Scientist: The target is the bacterial toxin YoeB: MMEIKELRDDLKLYLKKHNLLKKYNKAKGLFENNPLHPSLNTEILEPKHRLIYSFRIDIQYRAIFLYIDDNEIEIIAITNHYK

The starting design is a 94-residue minibinder: SSEELAKTLAESVEEFKDDPIIIMFAYVGYLVGRLIEEAQASGKASVNVSEVVEKAYYVTKDIYEKKGKDNEDVNDIFAYLEDSYKEIKEAISQ

In silico complex, binder last:
């Protein structure tokens, strides 16, 4: 089962600022159960050699992440400029 | 280790021109955060960490000022990098 590392404080503030806390927690639950859940639209980002991925929080926002372990990821940014 | 993270950050800084700006800033922010955590835990890499974080800050500042200001999410990441740099600088100056 996949785990998402506790968010950095600046990312928690970002979610709060944009009213995304509830949507993020829902997406986190879906991701930890199945990273390939259709509503997440999980993707590898360019350049592919950096192994950086994203999943959708809602129609406007995506979480950008990388794997820190086979079963653990870290969210490194949240953006509305990546679809 | 702090040494491996510092090497990775230095290499990533040299490749910034080839990355989408949001990806580059997100990755640099992640590496800086990990460097600070490891330096705080060990205490042994503080000078090397300071030099690497300073370089990352000034390289990202240059890119930010040239083409990052119009991106709200890049702005937020740069603010995090700036705060991290200031914290290290204050810790050194006491």
């Amino acid at each position: 089962m996949m785990e998402i590392k506790e968010l950095r404080d600046d990312l928690k503030l970002y979610l709060k600022k944009h009213n995304l806390l509830k949507k993020y927690n829902k997406a986190k639950g879906l991701f930890e159960n199945n990273p390939l859940h259709p509503s997440l639209n999980t993707e590898i980002l360019e350049p592919k050699h950096r192994l950086i991925y994203s999943f959708r929080i809602d129609i406007q926002y995506r979480a950008i992440f990388l794997y820190i372990d086979d079963n653990e990821i870290e969210i490194i940014a949240i953006t509305n400029h990546y679809k | 280790s702090s040494e491996e993270l510092a090497k990775t950050l230095a290499e990533s800084v040299e490749e910034f021109k080839d990355d989408p700006i949001i990806i580059m800033f997100a990755y640099v922010g992640y590496l800086v955060g990990r460097l600070i955590e490891e330096a705080q835990a060990s205490g042994k890499a503080s000078v090397n960490v300071s030099e690497v974080v300073e370089k990352a800050y000034y390289v990202t500042k240059d890119i930010y000022e040239k083409k990052g200001k119009d991106n709200e999410d890049v702005n937020d990441i740069f603010a995090y990098l700036e705060d991290s740099y200031k914290e290290i600088k204050e810790a050194i100056s006491q």

Where do they meet?

Colleague: Binder helix 2 lies across the target's hydrophobic I52, L66 and I76. Helix 1 and the following loop reach target R50, while helix 4 faces target Y14, K17 and T79. All structures and binding effects here are computed, not measured.

Scientist: Do Y27E, E72L and D73Q together affect binding?

Colleague: They seem to: predicted binding weakens sharply. Originally, binder Y27 rests against target I52 and L66, E72 pairs with target K17, and D73 hydrogen-bonds to target Y14 and T79. The candidate has no reliable placement, so the blame can't be divided.

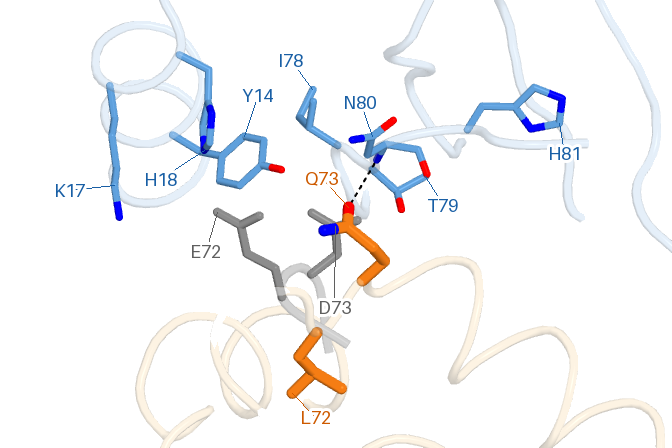
D73Q and E72L near target Y14, K17 and T79, with old side chains gray, new ones orange and target residues blue. These views use one predicted model apiece and draw its polar contacts as dashes; only those that persist from model to model count as bonds in the text.

Scientist: Is D76L an upgrade?

Colleague: No, a large predicted downgrade, with no dependable bound structure. Binder D76 forms a salt bridge with target K17. Leucine cannot, which may explain the loss in this design.

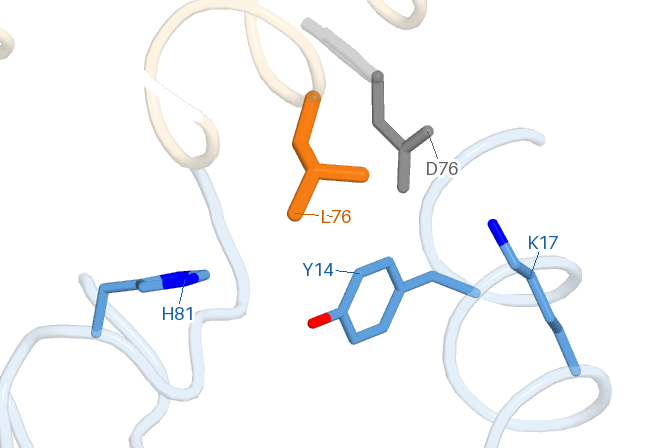
D76L beside target Y14, K17 and H81.

Scientist: Do Y27L, G29F and D73E cost us anything?

Colleague: Yes, much of the predicted binding. They remove the ring against target I52 and L66, add bulk near target R8, and lengthen the acid facing target Y14. Any could matter, and the new contacts are uncertain.

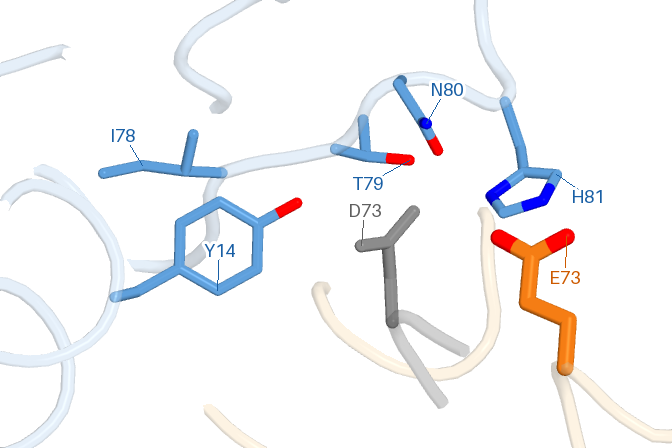
D73E beside target Y14 and T79.

Scientist: Do D19L, I23F and Y80D leave binding better or worse?

Colleague: Far worse in the prediction, with no settled arrangement. Binder D19 pairs with target R50, I23 touches target I52, and Y80 meets target R8 and D10. An acid near D10 might be repelled, but that edit isn't isolated.

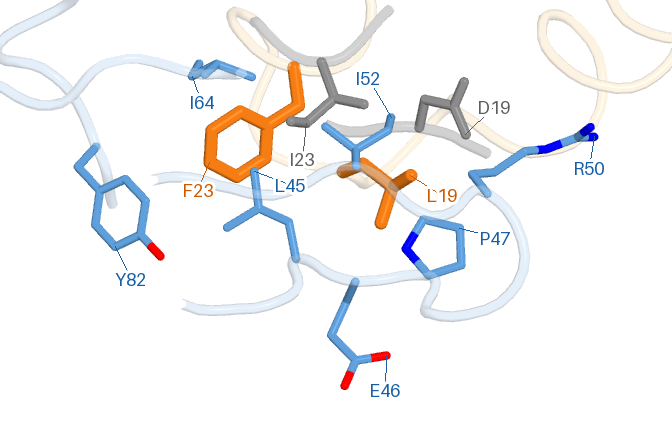
I23F and D19L near target P47, R50 and I52.

Scientist: What's the likely effect of Y30I, N71S and D76V?

Colleague: Likely a large loss. Binder Y30 spans target L66, I68, E74 and I76, which isoleucine may be too short to cover. Valine also removes a charge facing target K17, while binder N71 only grazes target H81. Where this candidate sits is unclear.

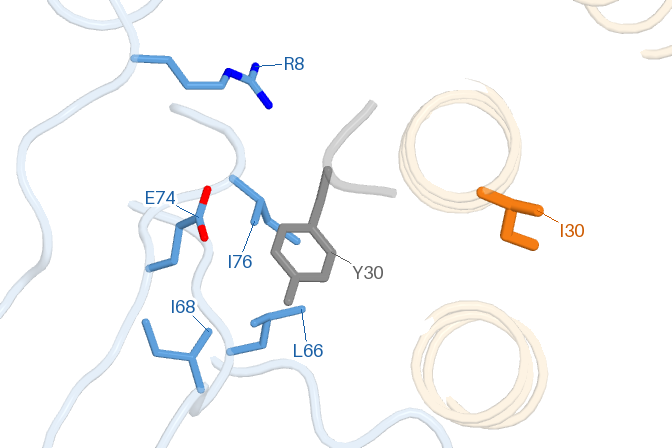
Y30I near target L66, I68, E74 and I76.

Scientist: Do N71F, E72N and Y80R affect binding?

Colleague: Apparently: modelled binding falls steeply, leaving no trustworthy complex. The binder gains bulk near target H81, loses an acid paired with target K17, and places a positive charge near target R8. Each is a possible cause.

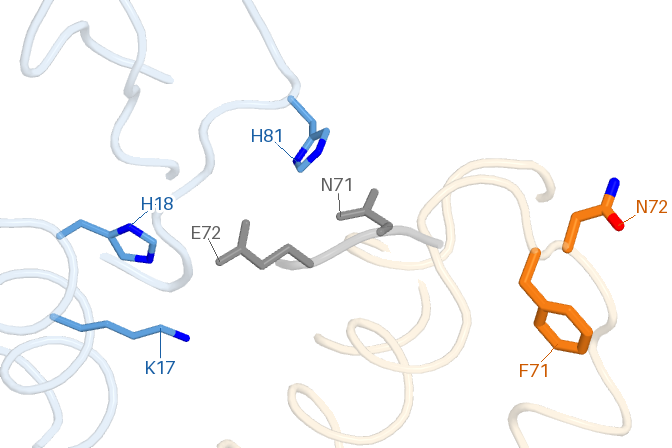
E72N and N71F near target K17, H18 and H81.

Scientist: Are A26N, Y30I and E72H an upgrade?

Colleague: No, a major predicted downgrade, without a clear bound position. Binder A26 and Y30 both touch target I76, so added polarity and a missing ring may suit that greasy patch poorly. The acid at binder position 72 goes too.

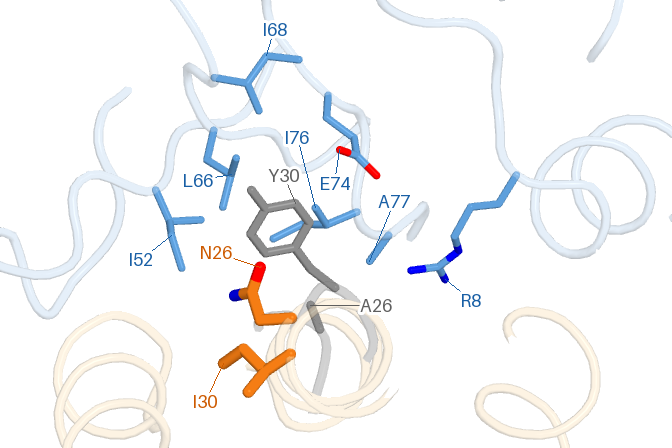
Y30I and A26N near target L66 and I76.

Scientist: Do P20I, G29W and D73N cost us anything?

Colleague: Yes, the computed loss is large. Binder P20 has no steady contact, and G29 just brushes target R8. Tryptophan might crowd the site, or asparagine alter the hydrogen bonds to target Y14 and T79, but the structure is too uncertain to say.

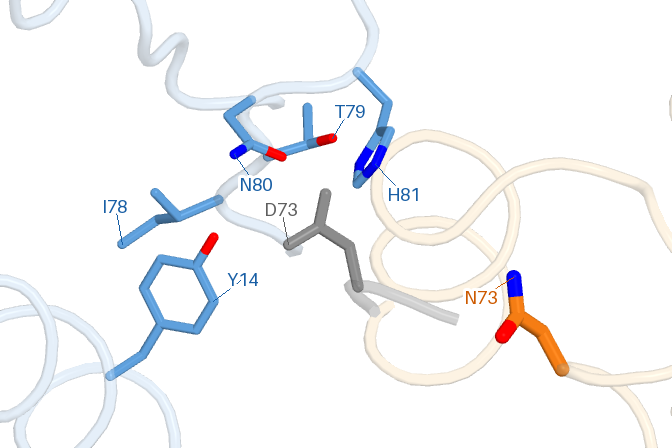
D73N beside target Y14 and T79.

Scientist: Is binding better or worse with E15S alone?

Colleague: Far worse, as predicted, with no reliable placement. Binder E15 forms a salt bridge with target R50, and serine presumably lacks the reach and charge to replace it.

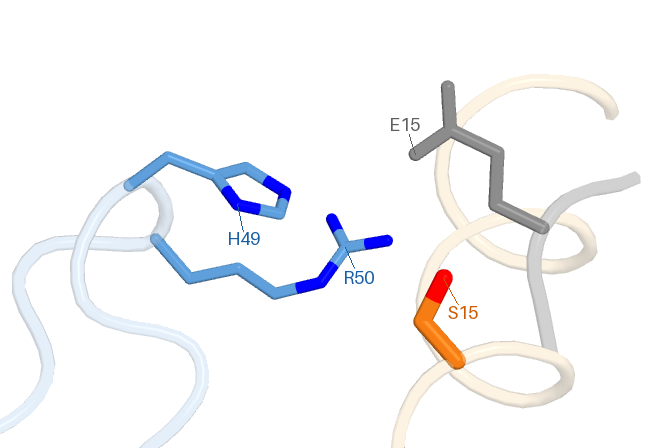
E15S beside target H49 and R50.

Scientist: What's the likely effect of E15Q, E72N and Y80E?

Colleague: Likely a heavy loss. Neutral amides replace acids paired with target R50 and K17, and an acid replaces the ring near target D10. Poorer charge matching is plausible, though the new contacts are unresolved.

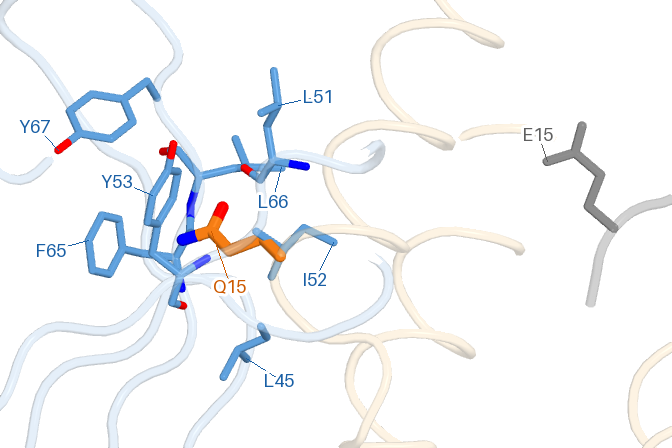
E15Q with target L45, I52 and L66.

Scientist: Do R34L, E37A and E72D affect binding?

Colleague: They seem to: predicted binding drops greatly, with no convincing complex. Binder R34 sits near the like-charged target K5, which binder E37 only skims. Any relief from removing that repulsion is apparently outweighed, perhaps by the shorter reach toward target K17.

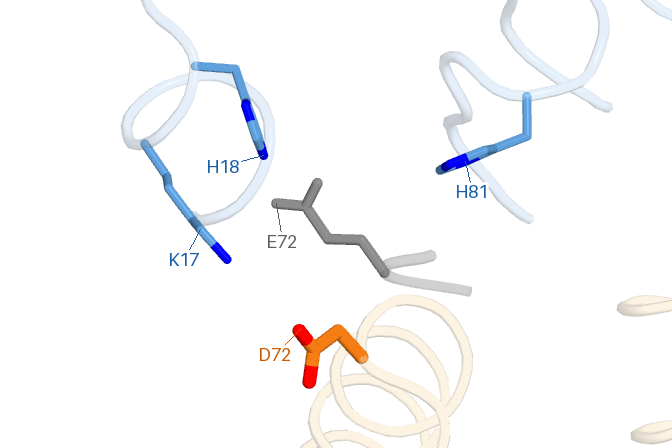
E72D beside target K17, H18 and H81.

Scientist: Are D19K, D73H and D83K an upgrade on the starting design?

Colleague: Yes, a predicted upgrade, and all three carry forward. Binder H73 trades hydrogen bonds with target Y14 and T79 for one to the target's I78 backbone, and nestles against Y14 and A77. Binder K19 gives up the bridge to target R50, and binder K83 makes no steady contact.

Elsewhere, binder E11 now pairs with target R50, E15 hydrogen-bonds to target H49, and F16 meets target P47, although D76 loses its bridge to target K17. Helix 1 may be better seated, but no single edit earns the credit.

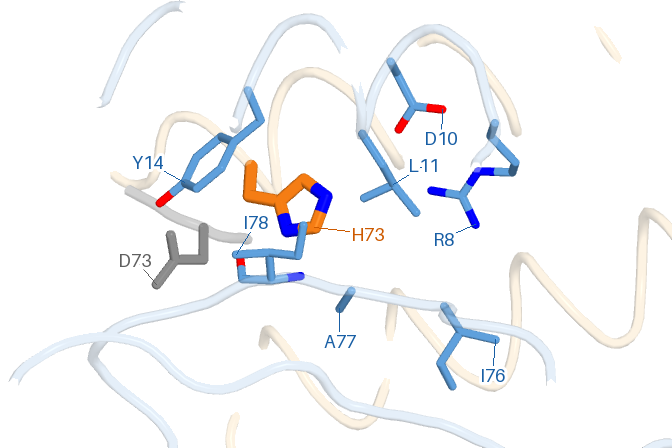
D73H near target Y14, A77 and I78.

Scientist: Does adding I36K cost us anything?

Colleague: No, it gains predicted binding and is kept. Neither side chain steadily touches the target. Binder P20 gains contact with target K83, while binder I22 loses target A77. These shifts don't clearly explain the gain.

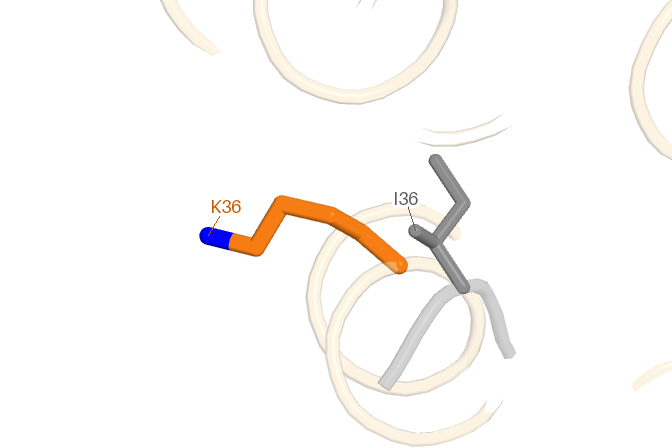
I36K, with no target residue close enough to draw.

Scientist: Do A41K, V47E and H73D leave binding better or worse than the best design so far?

Colleague: Better, by prediction, so they carry forward. Binder D73 recovers its hydrogen bonds to target Y14 and T79 in place of histidine's backbone bond, while binder Y30 loses target I68. Binder positions 41 and 47 make no steady contact, but they change too, so aspartate isn't shown to beat histidine.

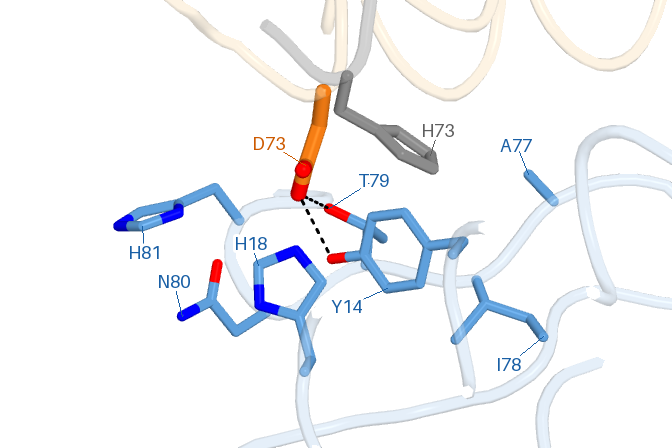
H73D near target Y14, I78 and T79.

Scientist: What's the likely effect of E15Y?

Colleague: Likely a loss, so it is dropped. Tyrosine still lies against target P47 and H49, but the hydrogen bond to H49 and salt bridge to R50 disappear. Binder E11 loses R50 too, though binder S12 gains a hydrogen bond there. Together with E15S, this suggests that position 15 needs its charge.

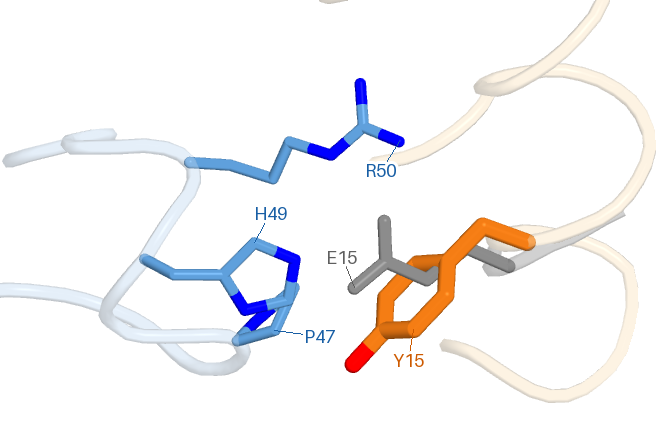
E15Y beside target P47, H49 and R50.

Scientist: Do P20D, D73F and Y80K affect binding?

Colleague: They appear to: computed binding weakens greatly. Binder D20 hydrogen-bonds to target Y82, and K80 swaps contact with target R8 for a bridge to D10. Binder F73 leans on target A77, I78 and T79 without aspartate's hydrogen bonds. Losing those may outweigh the new pairings.

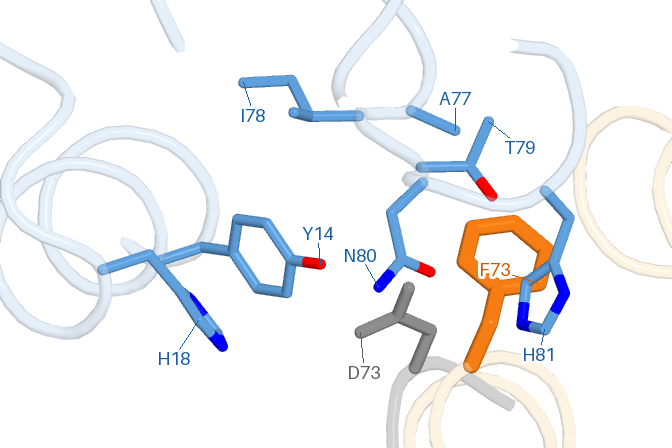
D73F near target Y14, A77, I78 and T79.

Scientist: Are P20E, A26F and Y27V an upgrade?

Colleague: No, a steep predicted downgrade. Binder F26 extends its contact from target I76 to I64, A77 and T79, but V27 hardly reaches the patch tyrosine covers, and E20 leaves target Y82 and K83. Helix 1 loses contacts as well, suggesting a disturbed fit.

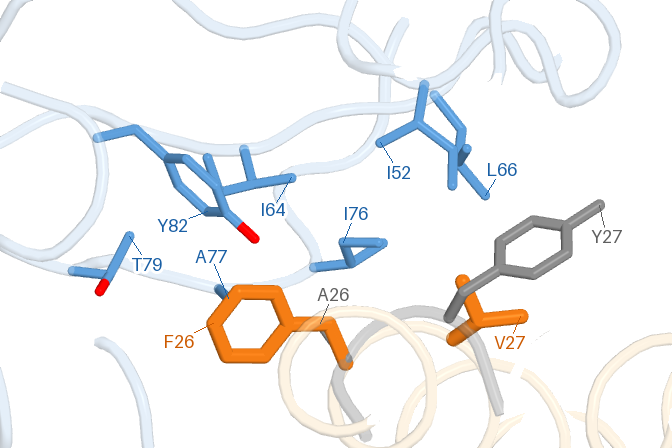
A26F and Y27V near target I52, I64, L66 and I76.

Scientist: Which design is best overall?

Colleague: The one carrying D19K, I36K, A41K, V47E and D83K, with position 73 back to aspartate. It is predicted to bind far better than the start, with a confidently modelled interface: SSEELAKTLAESVEEFKDKPIIIMFAYVGYLVGRLKEEAQKSGKASENVSEVVEKAYYVTKDIYEKKGKDNEDVNDIFAYLEKSYKEIKEAISQ

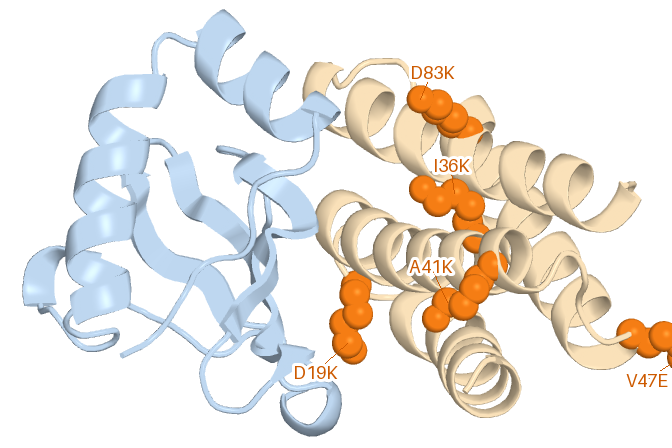
The final complex, with the target pale blue, the binder pale orange and side chains that differ from the start as orange spheres.

Scientist: So what does YoeB want from a binder?

Colleague: The predictions favor a hydrophobic center flanked by acids. Binder F16, Y27 and Y30 spread rings over target I52, L66 and I76, with small A26 alongside, while binder P20, I22 and I23 meet target Y82. On one flank, binder E11 and E15 pair with target R50. On the other, binder E72 pairs with target K17, Y80 rests against target R8, and position 73 hydrogen-bonds near target Y14, as aspartate or histidine in improved candidates.

The clearest things to avoid are replacing the acid at 15 and, in the starting design, putting leucine at 76. Candidates that shrink the central rings or alter E72 or Y80 also fare badly, though always alongside other edits. The predictions also favor lysine over isoleucine at 36, so positions off the interface deserve attention too.